Variants of a minibinder against an EthD domain-containing protein

The target is an EthD domain-containing protein from Alphaproteobacteria: MKGATILFTEMSPDMDWEDDFNHWYDTHHILNRTRVDGFVSAQRYRDPDRPTYLAIYEIASEEVLDSVEYNKVRAQPNAQTAWMLSNVQNYSRYVGNEISDTRQDGVTDDVLDEAFVYAVFFSVPDDRAEEFNKWYDEEHSPMLLKCPEWKAVRRFEIFEGDPQPWTHLALHYLSDAEAALSSEAREAARDTDWRKKLSEEPWFQGSNHVYEIFGDRFLGQND

Starting binder: MFRTNRALARFLLESARAALASGRYDPAQMQKAIDRLREVLADPDFEDGPFNVAVLVLIYAKALGGKISRKELRRRREDAARRYDDR

Predicted structure:
């Protein structure tokens, strides 16, 4: 279910062909990836605000992305795939390695199937990354996890991405999207000296979105 | 789309109040949505930290109880956002 590496990718179809997009994605696009050796699973999401769909691929390791099989899939799209990729808006693709996984007690990898994922991106300068990581793992995530609906935080270092130069991604797994409005989330976001000092840094402005789970998880092939 | 998170939240609050007055939706759920939207709008730090406007959309969508599709709700929000931009 969970990999050490993820591929995070967004596409926004036009409303007029949104159903065709989802059919193509579910029956062709995602399967071309989950059938590649080393793709562990994939889960789709939809943004309740933007007309955006997200897919998160769980991948055994970053070496899978250098494989002949994977790169062949990317290099030779069929006509339908080429059309879809040239007509979607707001395409994004980020690849990262997991650097931490912080969970409430007793939470298993089933947490990857929670109803919501809250994604937060940062572009952190190299010389600030050590403090940023320490703050996130030692203070920020533990405070958030006091909220019962805030089940887990997985953090990633991005090593390849487009269109933004994001360096870090946090995936927050929520059983209820209103966890983002909880007293615990408000306290974590504004009530600590460490957070306040970091927020003075110009790079601390990130990007965030909440996504609702869309359909069942696609499993990779076993050996 | 709305230019600010507060503009969207105000639109959703207006929409929830109109929906409550219509009598077509669960009044307890709609009142909950109204209360939460008012709470967010009263927070001076709303546009900082981890708040995402999508959460506000989900609060209202839950109160609608499935009586309006997600596509139709998105269409209504886009139409309203154009009126905001024309002011």
């Amino acid at each position: 279910m969970k990999g050490a590496t993820i591929l995070f990718t967004e596409m926004s179809p036009d409303m007029d062909w949104e159903d065709d997009f989802n059919h193509w994605y579910d029956t062709h696009h995602i399967l071309n990836r989950t059938r590649v050796d080393g793709f562990v699973s994939a889960q789709r999401y939809r943004d309740p605000d933007r007309p955006t769909y997200l897919a998160i691929y769980e991948i055994a390791s970053e070496e899978v992305l250098d494989s002949v099989e994977y790169n062949k899939v990317r290099a030779q799209p069929n006509a339908q795939t080429a059309w879809m990729l040239s007509n979607v808006q707001n395409y994004s693709r980020y690849v990262g390695n997991e650097i931490s996984d912080t969970r409430q007690d007793g939470v298993t990898d089933d947490v990857l199937d929670e109803a919501f994922v809250y994604a937060v991106f940062f572009s952190v300068p190299d010389d600030r990354a050590e403090e940023f990581n320490k703050w996130y793992d030692e203070e920020h995530s533990p405070m958030l996890l006091k909220c019962p609906e805030w089940k887990a935080v997985r953090r990633f270092e991005i090593f390849e991405g487009d269109p933004q130069p994001w360096t870090h991604l946090a995936l927050h797994y929520l059983s209820d999207a209103e966890a983002a409005l909880s007293s615990e989330a408000r306290e974590a976001a504004r009530d600590t000296d460490w957070r306040k000092k970091l927020s003075e840094e110009p790079w601390f402005q990130g990007s965030n979105h909440v996504y609702e789970i869309f359909g069942d998880r696609f499993l990779g092939q076993n050996d | 789309m709305f230019r600010t998170n507060r503009a969207l939240a105000r639109f959703l609050l207006e929409s929830a109040r109109a929906a409550l007055a219509s009598g077509r939706y669960d009044p307890a759920q709609m009142q909950k949505a109204i209360d939460r939207l008012r709470e967010v709008l009263a927070d001076p730090d709303f546009e900082d930290g981890p708040f995402n406007v999508a959460v506000l959309v989900l609060i209202y969508a839950k109160a609608l109880g499935g009586k309006i599709s997600r596509k139709e709700l998105r269409r209504r929000r886009e139409d309203a956002a154009r009126r905001y931009d024309d002011r």

All structures and outcomes here are computed predictions, untested by experiment.

Trial 1. Binder Pro50 rests on target Tyr118 and hydrogen-bonds to it through the backbone, while Phe51 lies against target Leu181 and Arg186. What do Pro50Ile and Phe51Ala, in helix 3, do?

Prediction: The ranking is about the same, so the start remains the template, the best design so far. Ile50 only grazes the target, but Ala51 meets target Tyr118 and makes a backbone hydrogen bond to target Asn208. Gains and losses may cancel.

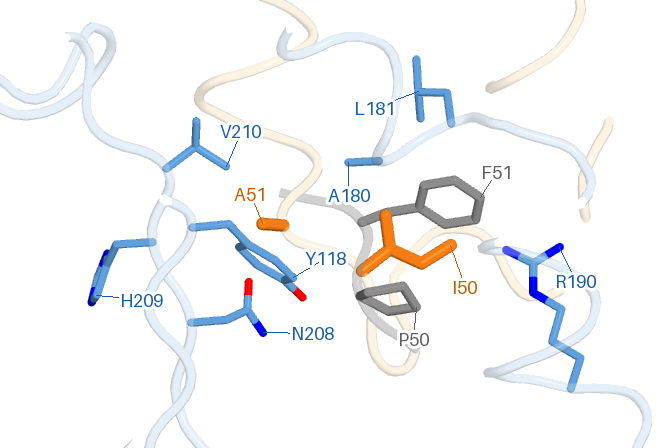
Pro50Ile and Phe51Ala near target Tyr118 and Asn208, with old side chains gray, new ones orange and target residues blue. The close-ups each come from a single predicted structure, whose polar contacts are dashed; the description keeps to bonds found in a majority of the models.

Trial 2. Val53 in helix 3 brushes target Asp49, and Arg74 in helix 4 pairs with target Glu18 and touches target Pro51. How do Val53Arg and Arg74Leu fare?

Prediction: Predicted binding is stronger, and this becomes the template. Arg53 forms a salt bridge with target Asp49, while Leu74 stays against target Pro51. The new charge pair may outweigh the lost one, though neither change is tested alone.

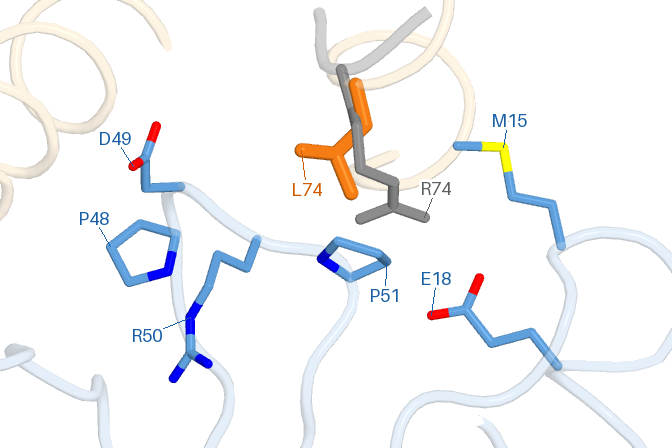
Arg74Leu near target Glu18 and Pro51.

Trial 3. Arg36 in helix 2 forms a salt bridge with target Glu178. What follows from Arg36Glu?

Prediction: Predicted affinity decreases sharply, and the binder cannot be placed reliably. The likely cause is that an attraction becomes a repulsion between two acids.

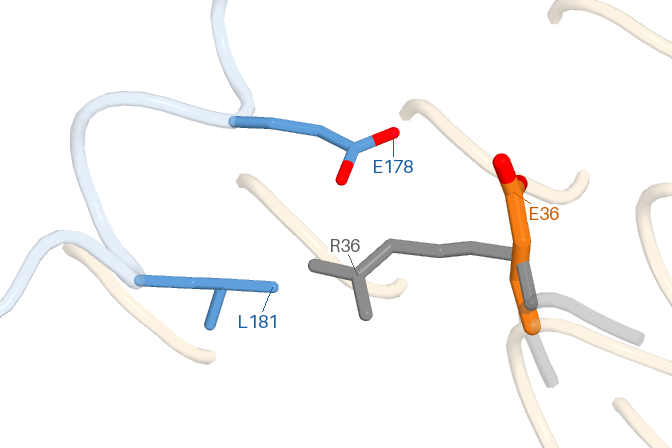
Arg36Glu, laid onto the template's pose, near target Glu178 and Leu181.

Trial 4. In helix 4, Arg70 pairs with target Glu18 and, despite lying near the like-charged target Arg46, hydrogen-bonds to target Tyr53 and the backbone of target Asp47 and Arg50. Arg77 pairs with target Asp49. What about Arg70Glu with Arg77Tyr?

Prediction: The variant ranks far lower, with no dependable bound arrangement. Removing two positive partners of target acids is probably costly, but their shares cannot be separated.

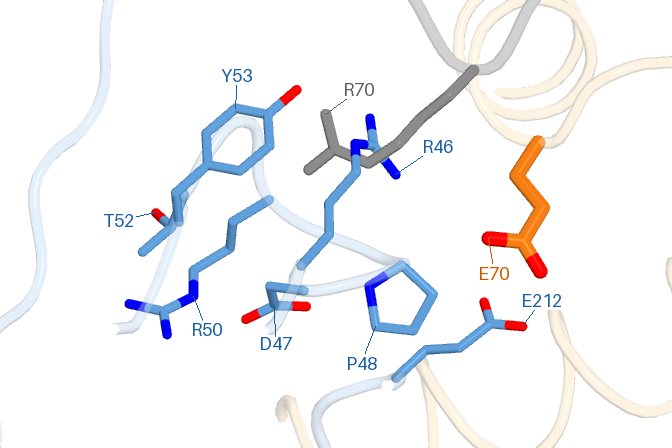
Arg70Glu near target Arg46, Asp47 and Tyr53.

Trial 5. In a binder loop, Phe46 touches target Leu181 and Glu47 pairs with target Arg190. In helix 3, Asn52 skims target Ala180 and Leu181, and Ala54 sits on target Pro48. How do Phe46Met, Glu47Pro, Asn52Ser and Ala54Pro compare?

Prediction: The calculation disfavors them. Met46 and Ser52 make similar contacts and Pro54 adds target Val210, but Pro47 loses the salt bridge. That loss, or strain from a proline in the helix, could be responsible.

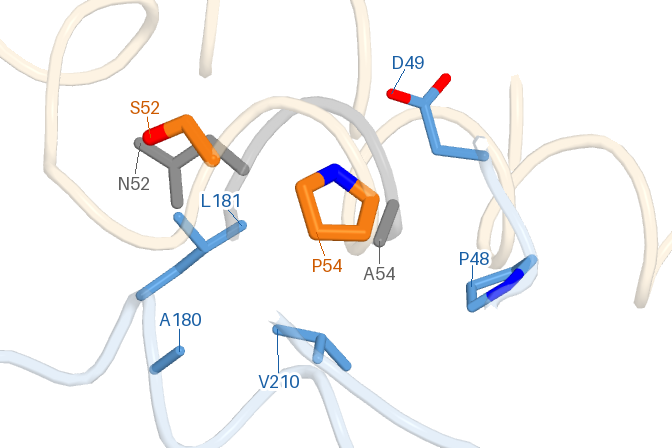
Ala54Pro and Asn52Ser near target Pro48, Leu181 and Val210.

Trial 6. Ala54 and Val57 of helix 3 both lie against target Pro48. What is expected of Ala54Tyr with Val57Ala?

Prediction: Predicted binding is much weaker, and the binder's placement is uncertain. Tyrosine may be too bulky for this close approach, while alanine at 57 would offer less packing surface.

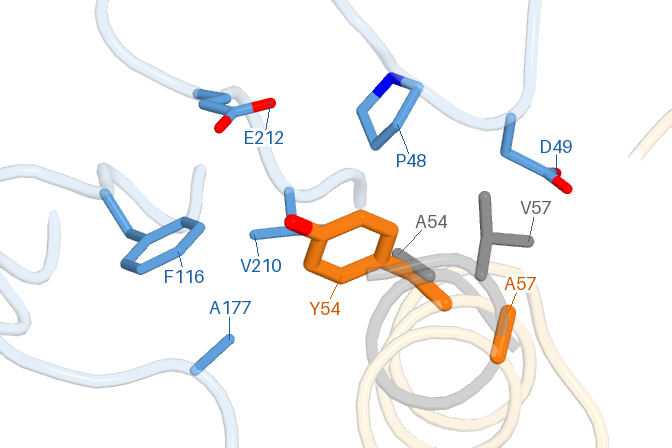
Ala54Tyr and Val57Ala near target Pro48 and Phe116.

Trial 7. Phe51 now nestles among target Tyr118, Leu174, Ala180 and Val210. Arg53 and Arg77 pair with target Asp49, and Leu74 touches target Pro51. Where do Phe51Leu, Arg53Met, Leu74Val and Arg77Glu rank?

Prediction: They rank far lower. Leu51 keeps most of the packing and Val74 shifts to target Met15, but Met53 hardly reaches target Asp49 and Glu77 puts a negative charge beside it. Trading both salt bridges for repulsion is the likeliest cause.

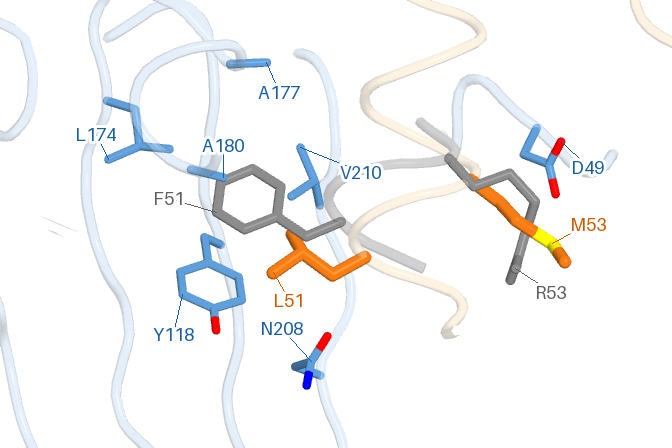
Phe51Leu and Arg53Met near target Tyr118 and Asp49.

Trial 8. Pro50 leans on target Asn208, and Arg70 holds its polar network, including target Glu18. What do Pro50Lys and Arg70Gln bring?

Prediction: The variant is predicted to bind more weakly. Lys50 finds no lasting partner. Gln70 hydrogen-bonds to target Arg46 and the backbone of target Asp47 but loses target Glu18, Arg50 and Tyr53. A shorter, neutral side chain seems an incomplete substitute, although Lys50 may contribute.

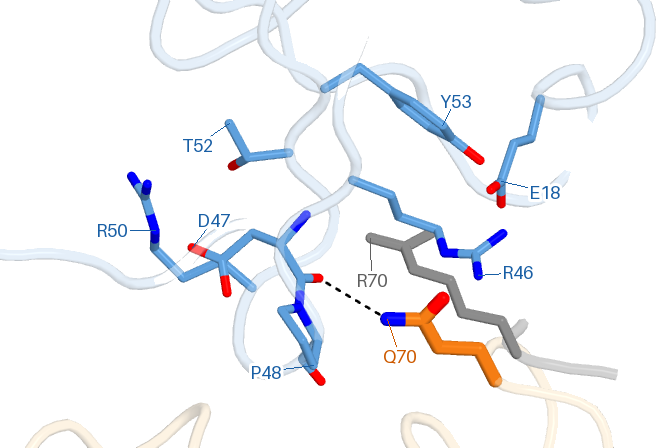
Arg70Gln near target Glu18, Arg46 and Asp47.

Trial 9. The Phe51 ring lies on the largely nonpolar patch around target Tyr118. What happens with Phe51Gly?

Prediction: Predicted affinity is essentially unchanged, and the template stays. Gly51 makes a backbone hydrogen bond to target Asn208, which may offset the lost packing.

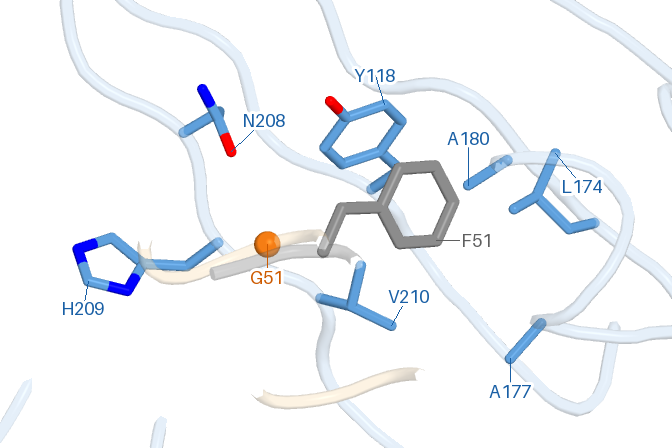
Phe51Gly near target Tyr118 and Asn208.

Trial 10. Arg77 forms a salt bridge with target Asp49. How does Arg77Met fare?

Prediction: Predicted binding is weaker. Met77 only brushes target Asp49. Since methionine is long but neutral, this single change suggests that the positive charge matters.

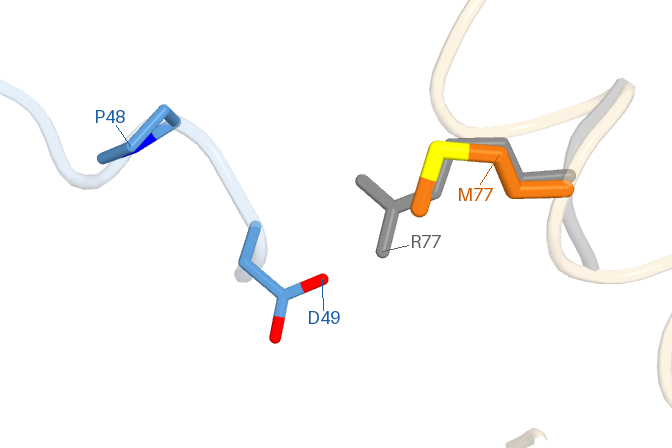
Arg77Met near target Pro48 and Asp49.

Trial 11. Phe51 still contacts target Tyr118, Leu174, Ala180 and Val210. What does Phe51Ala do alone?

Prediction: The variant is predicted to bind more tightly and becomes the template. Ala51 fits against target Tyr118, Asn208 and His209. A methyl group may allow a closer approach than the ring while keeping packing and helix stability that glycine lacks. In trial 1, Pro50Ile or the different template may have masked this benefit.

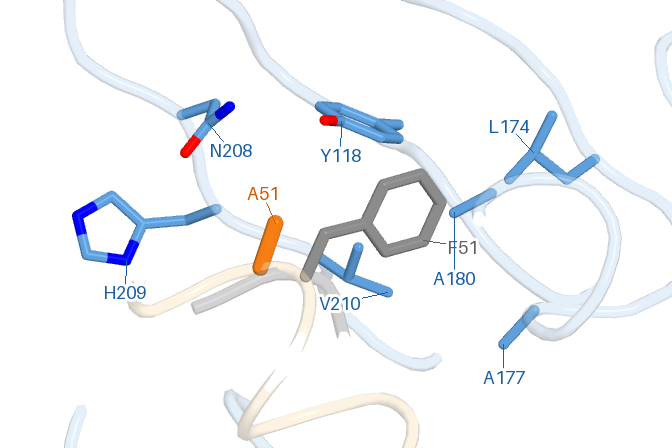
Phe51Ala near target Tyr118, Asn208 and His209.

Trial 12. Arg36 pairs with target Glu178, loop residue Gly49 has no stable partner, Ala51 sits against target Asn208, and Arg77 pairs with target Asp49. What comes of Arg36Ile, Gly49Ser, Ala51Gly and Arg77Lys?

Prediction: The calculation favors the set, and all four enter the template. Ser49 and the Gly51 backbone hydrogen-bond to target Asn208. Lys77 keeps the salt bridge to target Asp49 and bonds to its backbone, while Ile36 scarcely reaches target Glu178. The new hydrogen bonds may explain the gain, though no change is isolated, and the salt bridge at 36 appears dispensable here.

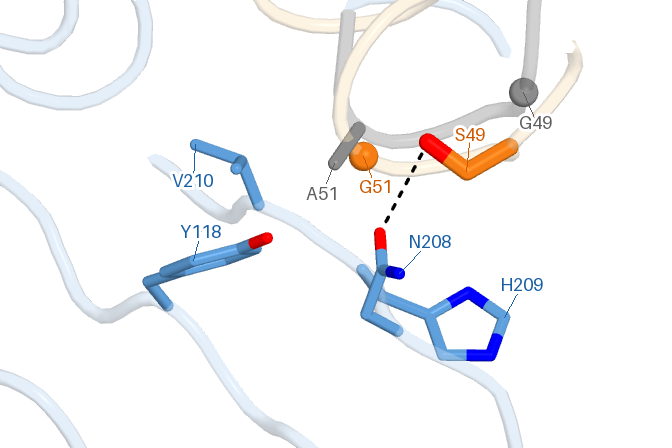
Ala51Gly and Gly49Ser near target Asn208 and His209.

Trial 13. In the binder loop, Asp43 pairs with target Arg190, which Asp45 grazes. Asn52 skims target Leu181 and Asn208, and Leu74 now rests on target Met15 and Asp49. How do Asp43Asn, Asp45Glu, Asn52Thr and Leu74Ala compare?

Prediction: Predicted affinity decreases greatly. Glu45 gains packing and a backbone hydrogen bond with target Arg190, and Thr52 remains marginal. However, Asn43 loses the salt bridge and Ala74 hardly reaches target Met15. Either loss could account for the drop.

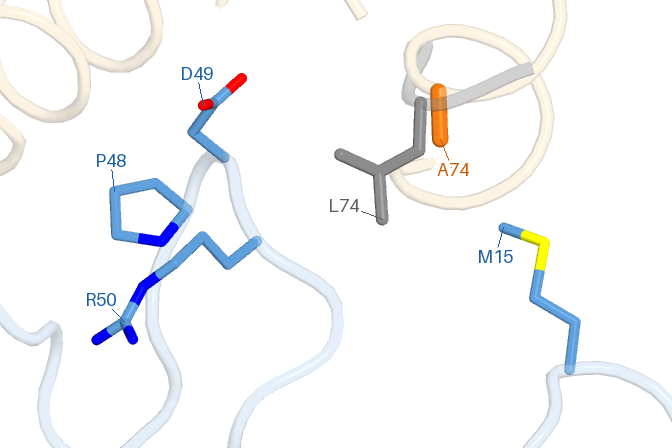
Leu74Ala near target Met15 and Asp49.

Trial 14. Leu58 in helix 3 lies on target Pro48 and Phe116. Ile36 grazes target Glu178, Asp43 pairs with target Arg190, and Leu74 touches target Met15 and Asp49. What about Ile36His, Asp43Leu, Leu58Phe and Leu74Val?

Prediction: The set is strongly disfavored by the calculation. His36 hydrogen-bonds to target Glu178, Phe58 extends to target Ala177 and Val210 through Glu212, and Val74 keeps leucine's partners, none of which explains the result. Leu43 does lose the salt bridge, and the larger Phe58 might crowd the interface.

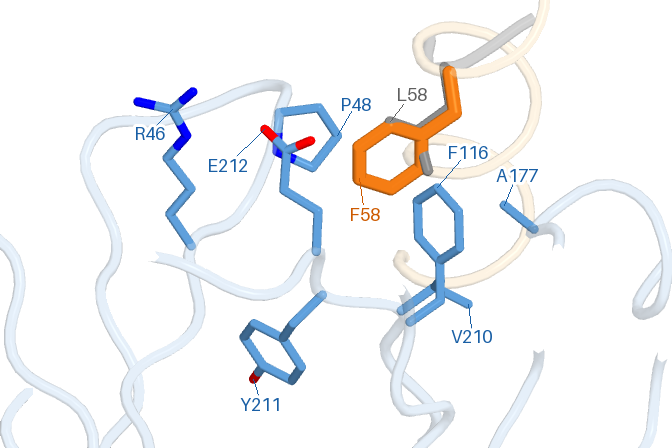
Leu58Phe near target Pro48, Phe116 and Val210.

Trial 15. Ser49 hydrogen-bonds to target Asn208, and Ala54 fits against target Pro48 and Val210. What do Ser49Asn and Ala54Ser do?

Prediction: The variant ranks lower. Asn49 touches target Asn208 without the hydrogen bond, and Ser54 bonds to target Asp47 but leaves target Val210. The new polar contact apparently does not repay these losses.

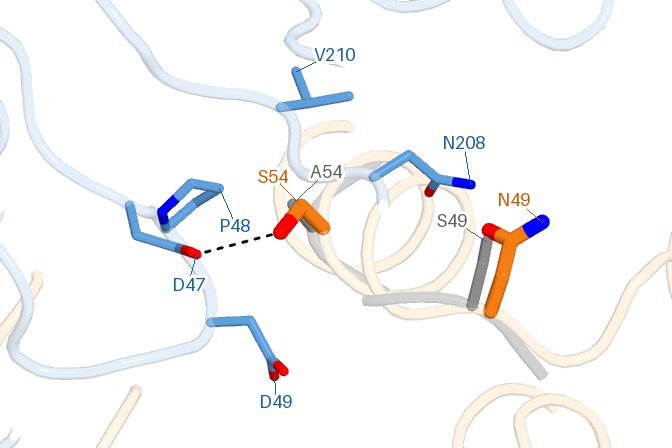
Ala54Ser and Ser49Asn near target Asp47, Pro48 and Asn208.

The best design overall is that of trial 12, which ranks far higher than the start. It carries Arg36Ile, Gly49Ser, Phe51Gly, Val53Arg, Arg74Leu and Arg77Lys.

Final binder: MFRTNRALARFLLESARAALASGRYDPAQMQKAIDILREVLADPDFEDSPGNRAVLVLIYAKALGGKISRKELLRRKEDAARRYDDR

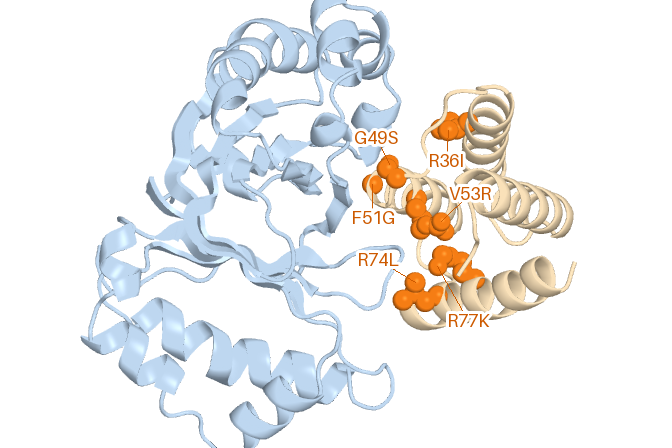
The final complex, with the target pale blue, the binder pale orange and side chains that differ from the start as orange spheres.

Against this target, the predictions favor positive side chains at binder positions 53 and 77 for target Asp49, arginine at 70 for target Glu18 and the nearby backbone, and aspartate at 43 for target Arg190. They also favor serine at 49 and a small residue at 51 beside target Asn208. Nonpolar packing comes from binder Ala54, Val57 and Leu58 around target Pro48, and from binder Leu74 on target Met15.

The calculation disfavors acids at binder positions 36, 70 and 77, loss of charge at 43, 70 or 77, larger residues at 54 or 58, and side chains shorter than leucine at 74. Only the lessons at 36, 51 and 77 draw on single changes; the others are inferred from combinations.